Researcher: A loop isoleucine, touched by both chains of an antibody Fv, marks this site on the gammaproteobacterial UPF0434 protein sS8_1138.

The target is: MDRKLLEILVCPICKGELLFRREQQELICKADRLAYPIRDDIPVMLENEARRISLEEYDALSVQG

The starting Fv is: VH: EVQLVQSGAEVKKPGSSVKVSCKASGGTDNNNLDSWVRQAPGQGLEWMGGIIPIIDTANYAQKFQGRVTITADESTSTAYMELSSLRSEDTAVYYCARLDVVIFDPTIWGQGTLVTVSS VL: NFMLTQPHSVSESPGKTVTISCTRSSGRLPGIGVYWYQQRPGSAPTTVIYRGDERPSGVPDRFSGSIDSSSNSASLTISGLKTEDEADYYCQSLEYKKLSLVFGGGTKLTVL

Predicted complex (target, then binder):
Amino acid sequence: MDRKLLEILVCPICKGELLFRREQQELICKADRLAYPIRDDIPVMLENEARRISLEEYDALSVQG
Amino acid sequence: EVQLVQSGAEVKKPGSSVKVSCKASGGTDNNNLDSWVRQAPGQGLEWMGGIIPIIDTANYAQKFQGRVTITADESTSTAYMELSSLRSEDTAVYYCARLDVVIFDPTIWGQGTLVTVSS
Amino acid sequence: NFMLTQPHSVSESPGKTVTISCTRSSGRLPGIGVYWYQQRPGSAPTTVIYRGDERPSGVPDRFSGSIDSSSNSASLTISGLKTEDEADYYCQSLEYKKLSLVFGGGTKLTVL
Repeated sequence: MDRKLLEILVCPICKGELLFRREQQELICKADRLAYPIRDDIPVMLENEARRISLEEYDALSVQG
Repeated sequence: EVQLVQSGAEVKKPGSSVKVSCKASGGTDNNNLDSWVRQAPGQGLEWMGGIIPIIDTANYAQKFQGRVTITADESTSTAYMELSSLRSEDTAVYYCARLDVVIFDPTIWGQGTLVTVSS
Repeated sequence: NFMLTQPHSVSESPGKTVTISCTRSSGRLPGIGVYWYQQRPGSAPTTVIYRGDERPSGVPDRFSGSIDSSSNSASLTISGLKTEDEADYYCQSLEYKKLSLVFGGGTKLTVL
């Protein structure tokens, strides 16, 4: 993922920062607890395509940064 | 609802330059790729290049490298395309088209600008 | 780089169904970045399909889009053809890493 492209990508719901998870191919909005998939190098920034993050996963993400 | 309004038709001499504007009315997001697409008489759609205004990053089709400059003014919600060293084969309708590169909403097209290059 | 190939022309009678193909020459065709445009003579293109298979508000439900990964192609299907559907149709794909657009050559639809 190009760093400049990552700088313009924000959560479409809250406009908050996104956490890039390279191994999972996801962009995570911690505030909304949504993980947006990256498919074929394209961020799919649609709420109905996002995976919901449990509170347990949310807490684990906060420890890792 | 967002609309794209382009500057008016132009008649140009070979060797000169033309600068076409494309103003967005209504809402804007940081997600926009403002593309320029031309169509010569009786021909298909040809991508020339595009810009993401928020990061001021432009990309150009190889055919137009060195002759086209695409810029944006985010304060006025206006994109510009300048084509230099005009030739008769540059006679075409020039469209701006706005893509959403985050949620991929429907493309918005400007009305087109006829540029005629003749002696 | 890749190309998108469409038939040059198609024709069919009113009330029938037509399918216009759009095949990518190399690499995977990403469905979410696939668009279809209708262009009537003298007019700007308008979007009839986005995200590969969705219709904008105001586009009749007789227009549908699909992606076939096995043939690496997109299709526009128009059922219940009307004379007003006579137009040129273009597929377009976004190459996201380059932020560039690739257009198909266009298909002239004639409704006889």

Modeller: All structures and verdicts on binding here come from computation, with no experimental measurement behind them. Numbering runs sequentially along each chain, rather than by an antibody scheme.

Researcher: What happens with heavy N30Q in CDR-H1, plus light Y96V and K97I in CDR-L3?

Modeller: The modelled interface deteriorates. Originally, light Y96 rests against target L5, I42 and P43, light K97 forms a salt bridge with target D41, and heavy N30 has no lasting contact. The variant cannot be placed reliably. Losing the ring and the charge plausibly hurts, but their effects cannot be separated.

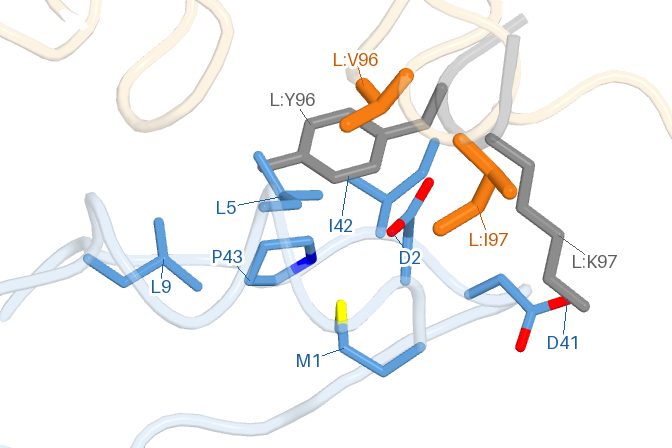
Light Y96V and K97I near target L5, D41, I42 and P43, with old side chains gray, new ones orange and target residues blue. Each close-up shows one of several predicted models, with close polar atoms joined by dashes; the text counts only contacts that most of the models share.

Researcher: And heavy I103M in CDR-H3, with light R28K in CDR-L1 and L99M in CDR-L3?

Modelled contacts aside, how does that fare?

Modeller: The modelled interface holds about level. Light K28 preserves the salt bridge to target D40, and light M99 still meets target L5. Heavy M103 keeps target P12 but gives up M45 and L46. Elsewhere, heavy V102 gains target L9, while heavy I52 and I55 leave target I8. These swaps are not kept.

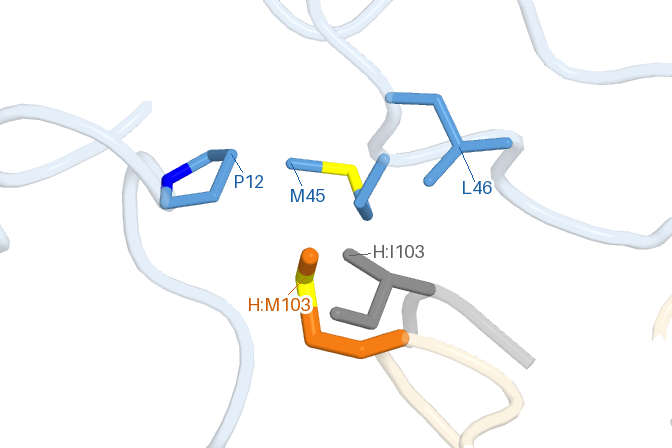
Heavy I103M beside target P12, M45 and L46.

Researcher: What about heavy I55T in CDR-H2 with light Y96R?

Modeller: This pair makes the modelled interface deteriorate, leaving no dependable pose. Heavy I55 normally lies against target I8, so both swaps put polar groups where nonpolar surfaces meet. Either could be responsible.

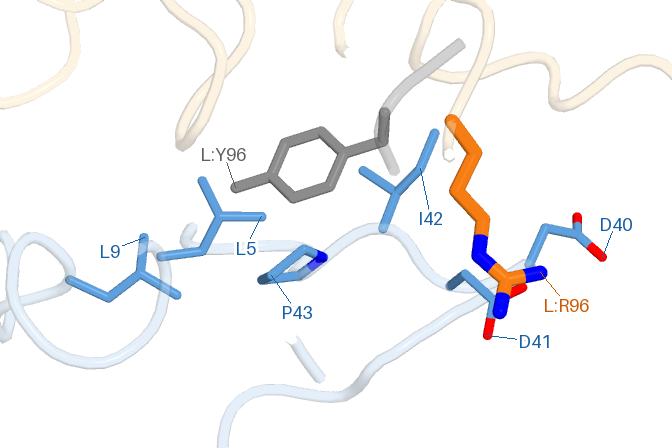
Light Y96R, overlaid on the earlier pose, near target L5, I42 and P43.

Researcher: How does heavy T57R, in CDR-H2, fare alone?

Modeller: The modelled interface is essentially unchanged. Threonine only grazes target K4, whereas arginine forms a salt bridge with target D2. The cost of taking those charges out of water may offset their attraction. The starting design stays.

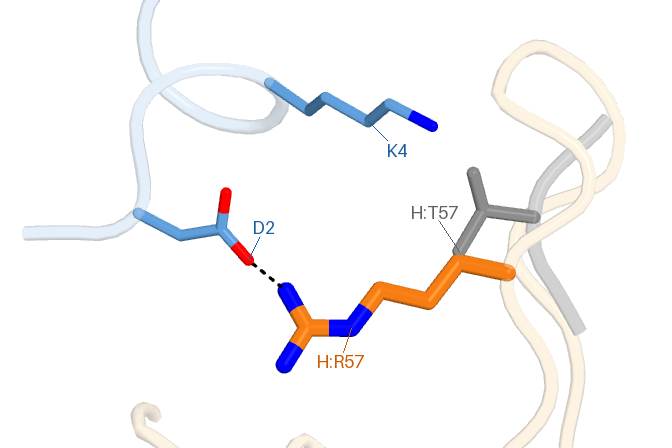
Heavy T57R with target D2 and K4.

Researcher: And light Y96F?

Modeller: Little changes in the modelled interface. Phenylalanine retains the contacts with target L5, I42 and P43 and adds M1, suggesting that the ring does the work and the hydroxyl is dispensable here. Tyrosine remains in place.

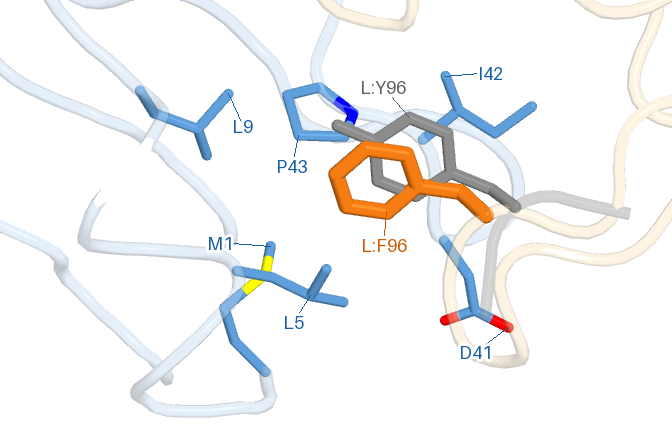
Light Y96F among target M1, L5, I42 and P43.

Researcher: What does heavy N31R do in CDR-H1?

Modeller: The modelled interface improves greatly. Asparagine has no consistent partner, but arginine hydrogen-bonds to the backbone of target E7 and I8 and lies against V10. Its length probably lets it reach carbonyls left available at the end of the helix, which suit its hydrogen-bond donors. This becomes the best design so far.

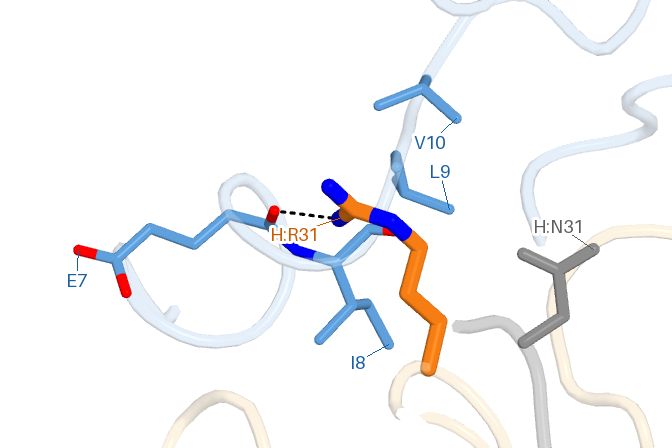
Heavy N31R alongside target E7, I8, L9 and V10.

Researcher: From there, what about heavy I103W with light G33L in CDR-L1 and light L99M?

Modeller: Together they improve the modelled interface, and all are carried forward. Heavy I103 touches target P12, M45 and L46; tryptophan instead spreads over V10, C11, P12 and K15 and hydrogen-bonds to the V10 backbone, a role suited to its broad ring and NH. Light L33 reaches target I42, where glycine offers no stable contact, and light M99 keeps target L5. Heavy V102 shifts from target M45 to I8, and heavy T57 loses a hydrogen bond to target K4. The added packing probably helps, though no single swap can take the credit.

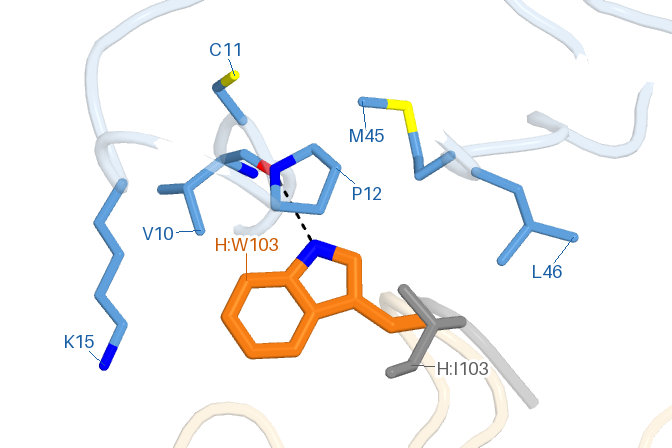
Heavy I103W with target V10, C11, P12, K15, M45 and L46.

Researcher: How about heavy R31Y with heavy I55E?

Modeller: The modelled interface deteriorates sharply, and no trustworthy pose emerges. The swaps remove the arginine that bonds to the target I8 backbone and the isoleucine lying against target K4 and I8. Tyrosine may be unable to reproduce that bond, and glutamate may be poorly tolerated beside target I8, despite the nearby lysine.

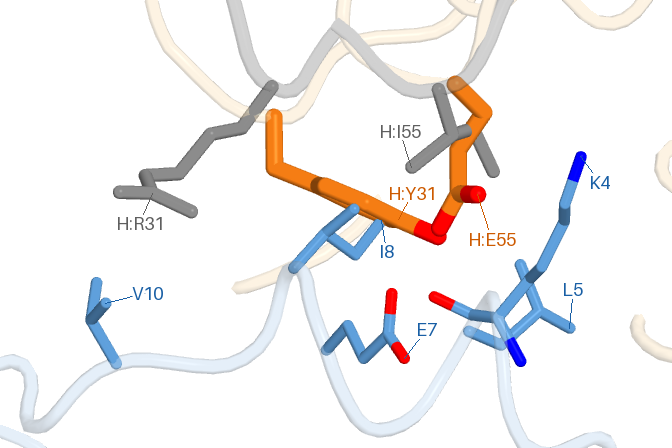
Heavy R31Y and I55E, superimposed on the earlier pose, near target K4, E7, I8 and V10.

Researcher: And heavy I55L by itself?

Modeller: That leaves the modelled interface about where it is. Leucine covers target K4 and I8 as isoleucine does, so this spot seems to accept either nonpolar shape. Isoleucine is retained.

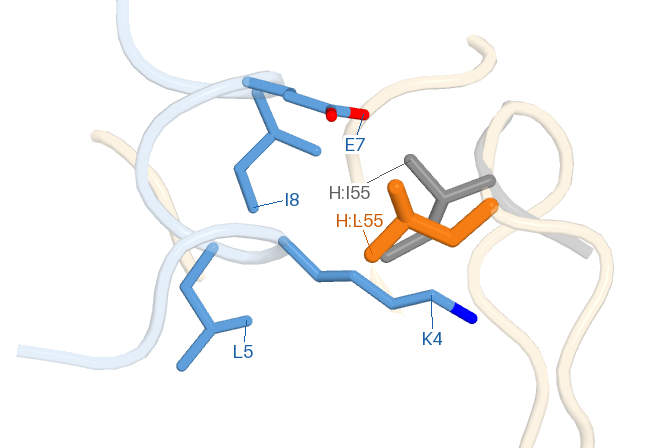
Heavy I55L next to target K4 and I8.

Researcher: What comes of heavy T57V?

Modeller: There is no appreciable change in the modelled interface. Valine, like the similarly sized threonine, merely brushes target K4, which suggests a peripheral position. The swap is dropped.

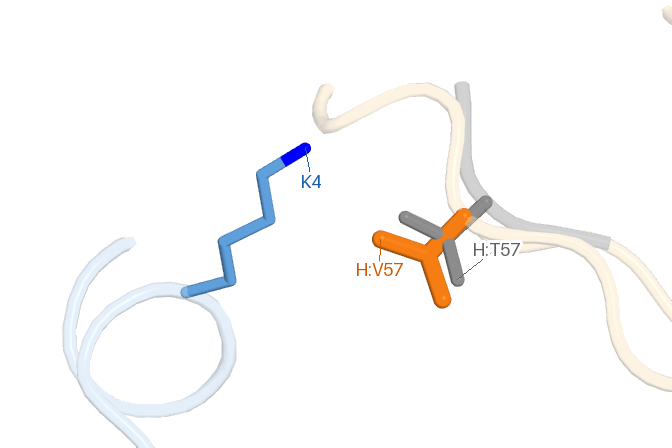
Heavy T57V near target K4.

Researcher: What about light I32L in CDR-L1 combined with light Y96F?

Modeller: Here the modelled interface deteriorates. Light I32 spans target V44 and L46, but leucine holds only V44. Light F96 keeps the contacts with target I42 and P43. Since light Y96F alone is neutral in the starting design, suspicion falls on leucine's different branching, although no variant isolates it.

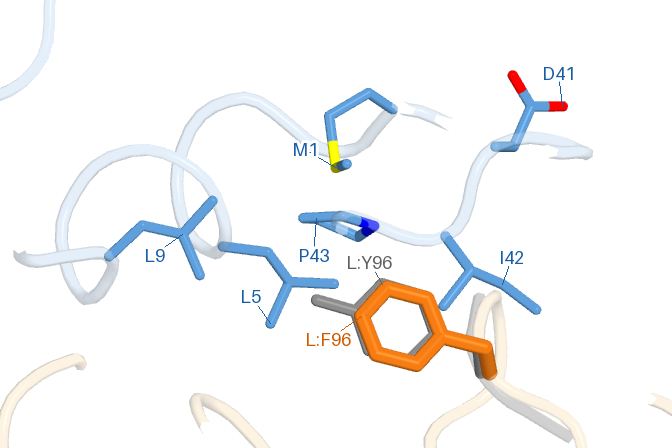
Light Y96F beside target L5, I42 and P43.

Researcher: And heavy F104L in CDR-H3 with light K97N?

Modeller: The modelled interface improves, making this the best design so far. Light K97 by now only skims target L5 and D41, whereas asparagine hydrogen-bonds to the target D2 backbone. Heavy L104 loses phenylalanine's contact with target I42, and light Y96 also leaves that residue. The short amide's new bond may outweigh the lost packing, but the swaps are only seen together.

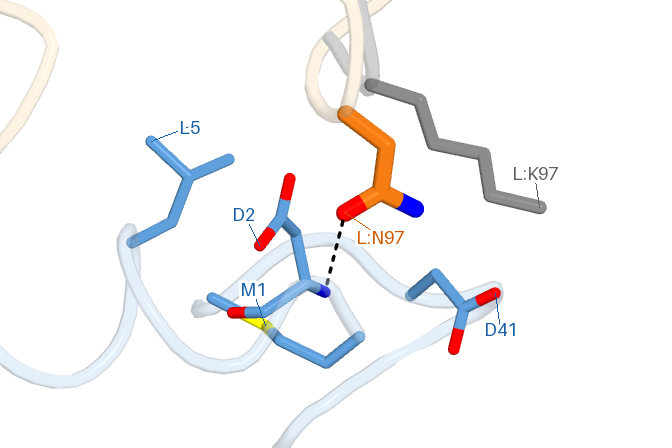
Light K97N with target M1, D2, L5 and D41.

Researcher: How do heavy W103T and light N97S fare?

Modeller: With these, the modelled interface deteriorates. Threonine scarcely reaches target P12, serine only grazes target D2 and L5, and both positions lose their backbone hydrogen bonds. Heavy R31 also loses its bond to target E7. Heavy I54 picks up target I8 as heavy V102 moves from it to target M45, apparently too little compensation for the smaller side chains.

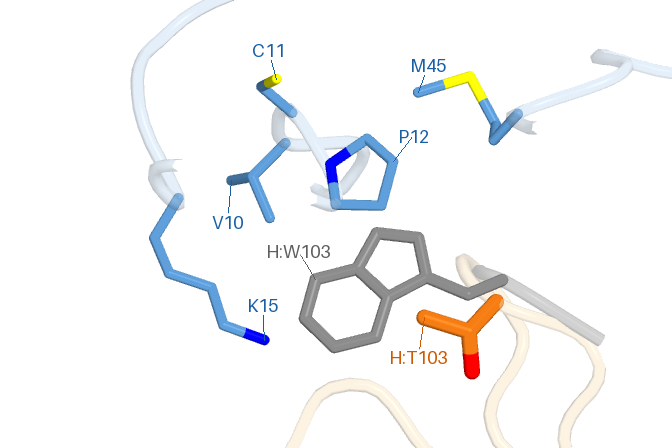
Heavy W103T near target V10, C11, P12 and K15.

Researcher: What about light Y96M alone?

Modeller: The modelled interface deteriorates severely. Methionine still touches target L5 and P43, so the local contacts do not explain it. Elsewhere, heavy R31 loses its bond to target E7, heavy W103 leaves target C11, and light N97 loses its bond to target D2. A rigid ring may hold the whole Fv in position better than a flexible chain does.

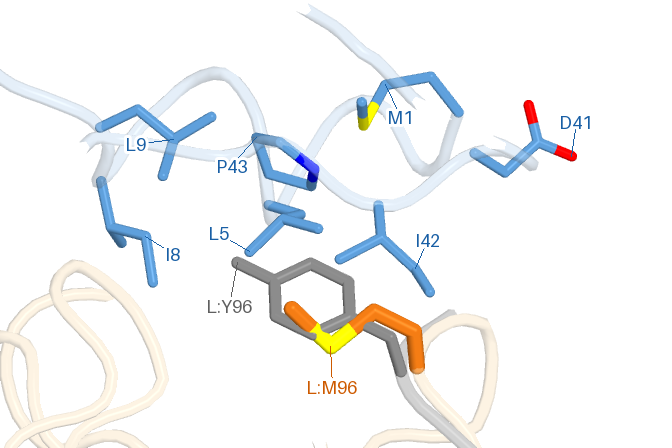
Light Y96M among target L5, I8, I42 and P43.

Researcher: And heavy I52W in CDR-H2 together with light Y96M?

Modeller: Again the modelled interface deteriorates greatly, this time without a reliable pose. Heavy I52 normally sits against target I8, where tryptophan might crowd the helix. However, light Y96M is so damaging alone that tryptophan's share is unknown.

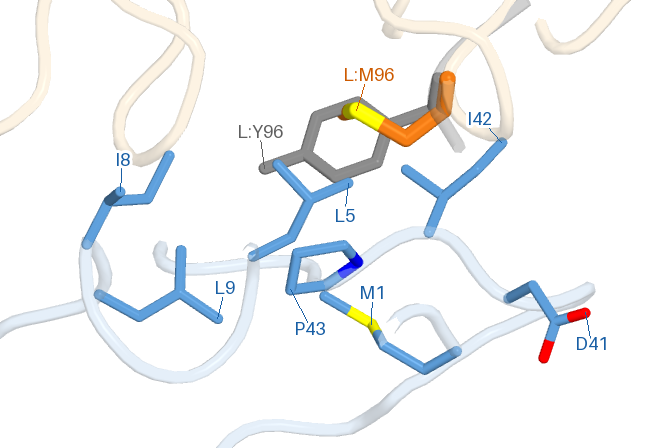
Light Y96M, laid over the earlier pose, near target L5, I42 and P43.

Researcher: Which design comes out best overall?

Modeller: The one carrying heavy N31R, I103W and F104L with light G33L, K97N and L99M. Its modelled interface is greatly improved over the start and is predicted with confidence.

Its sequence is: VH: EVQLVQSGAEVKKPGSSVKVSCKASGGTDNRNLDSWVRQAPGQGLEWMGGIIPIIDTANYAQKFQGRVTITADESTSTAYMELSSLRSEDTAVYYCARLDVVWLDPTIWGQGTLVTVSS VL: NFMLTQPHSVSESPGKTVTISCTRSSGRLPGILVYWYQQRPGSAPTTVIYRGDERPSGVPDRFSGSIDSSSNSASLTISGLKTEDEADYYCQSLEYNKMSLVFGGGTKLTVL

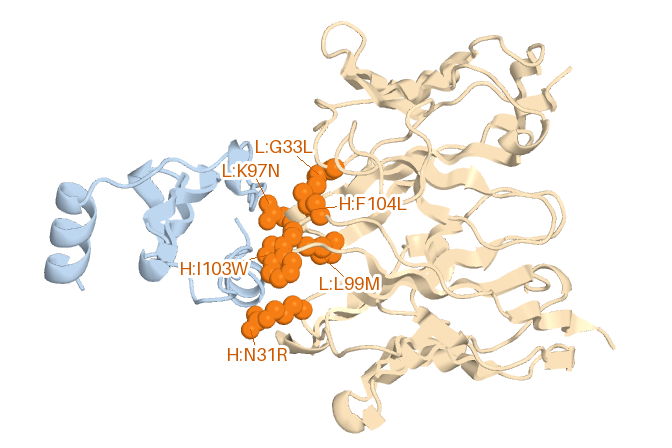
The whole final complex, with the target pale blue, the binder pale orange and side chains that differ from the start as orange spheres.

Researcher: So what does this target want from a binder?

Modeller: The predictions favor hydrogen bonds to its backbone, surrounded by nonpolar packing. The clearest evidence supports arginine at heavy 31, reaching target E7 and I8, and an aromatic ring at light 96, against target L5 and P43. Grouped swaps support tryptophan at heavy 103 over the target loop around P12, leucine at light 33 on target I42, and asparagine at light 97 by target D2.

Aliphatic residues at heavy 52 and 55 cover target I8, light I32 spans target V44 and L46, and a positive charge at light 28 pairs with target D40. Neither swap at heavy 57 brings a predicted gain. Above all, the predictions argue against losing the ring at light 96 and, less certainly, against polar residues at heavy 55 or replacing the side chains that bond to the target's backbone.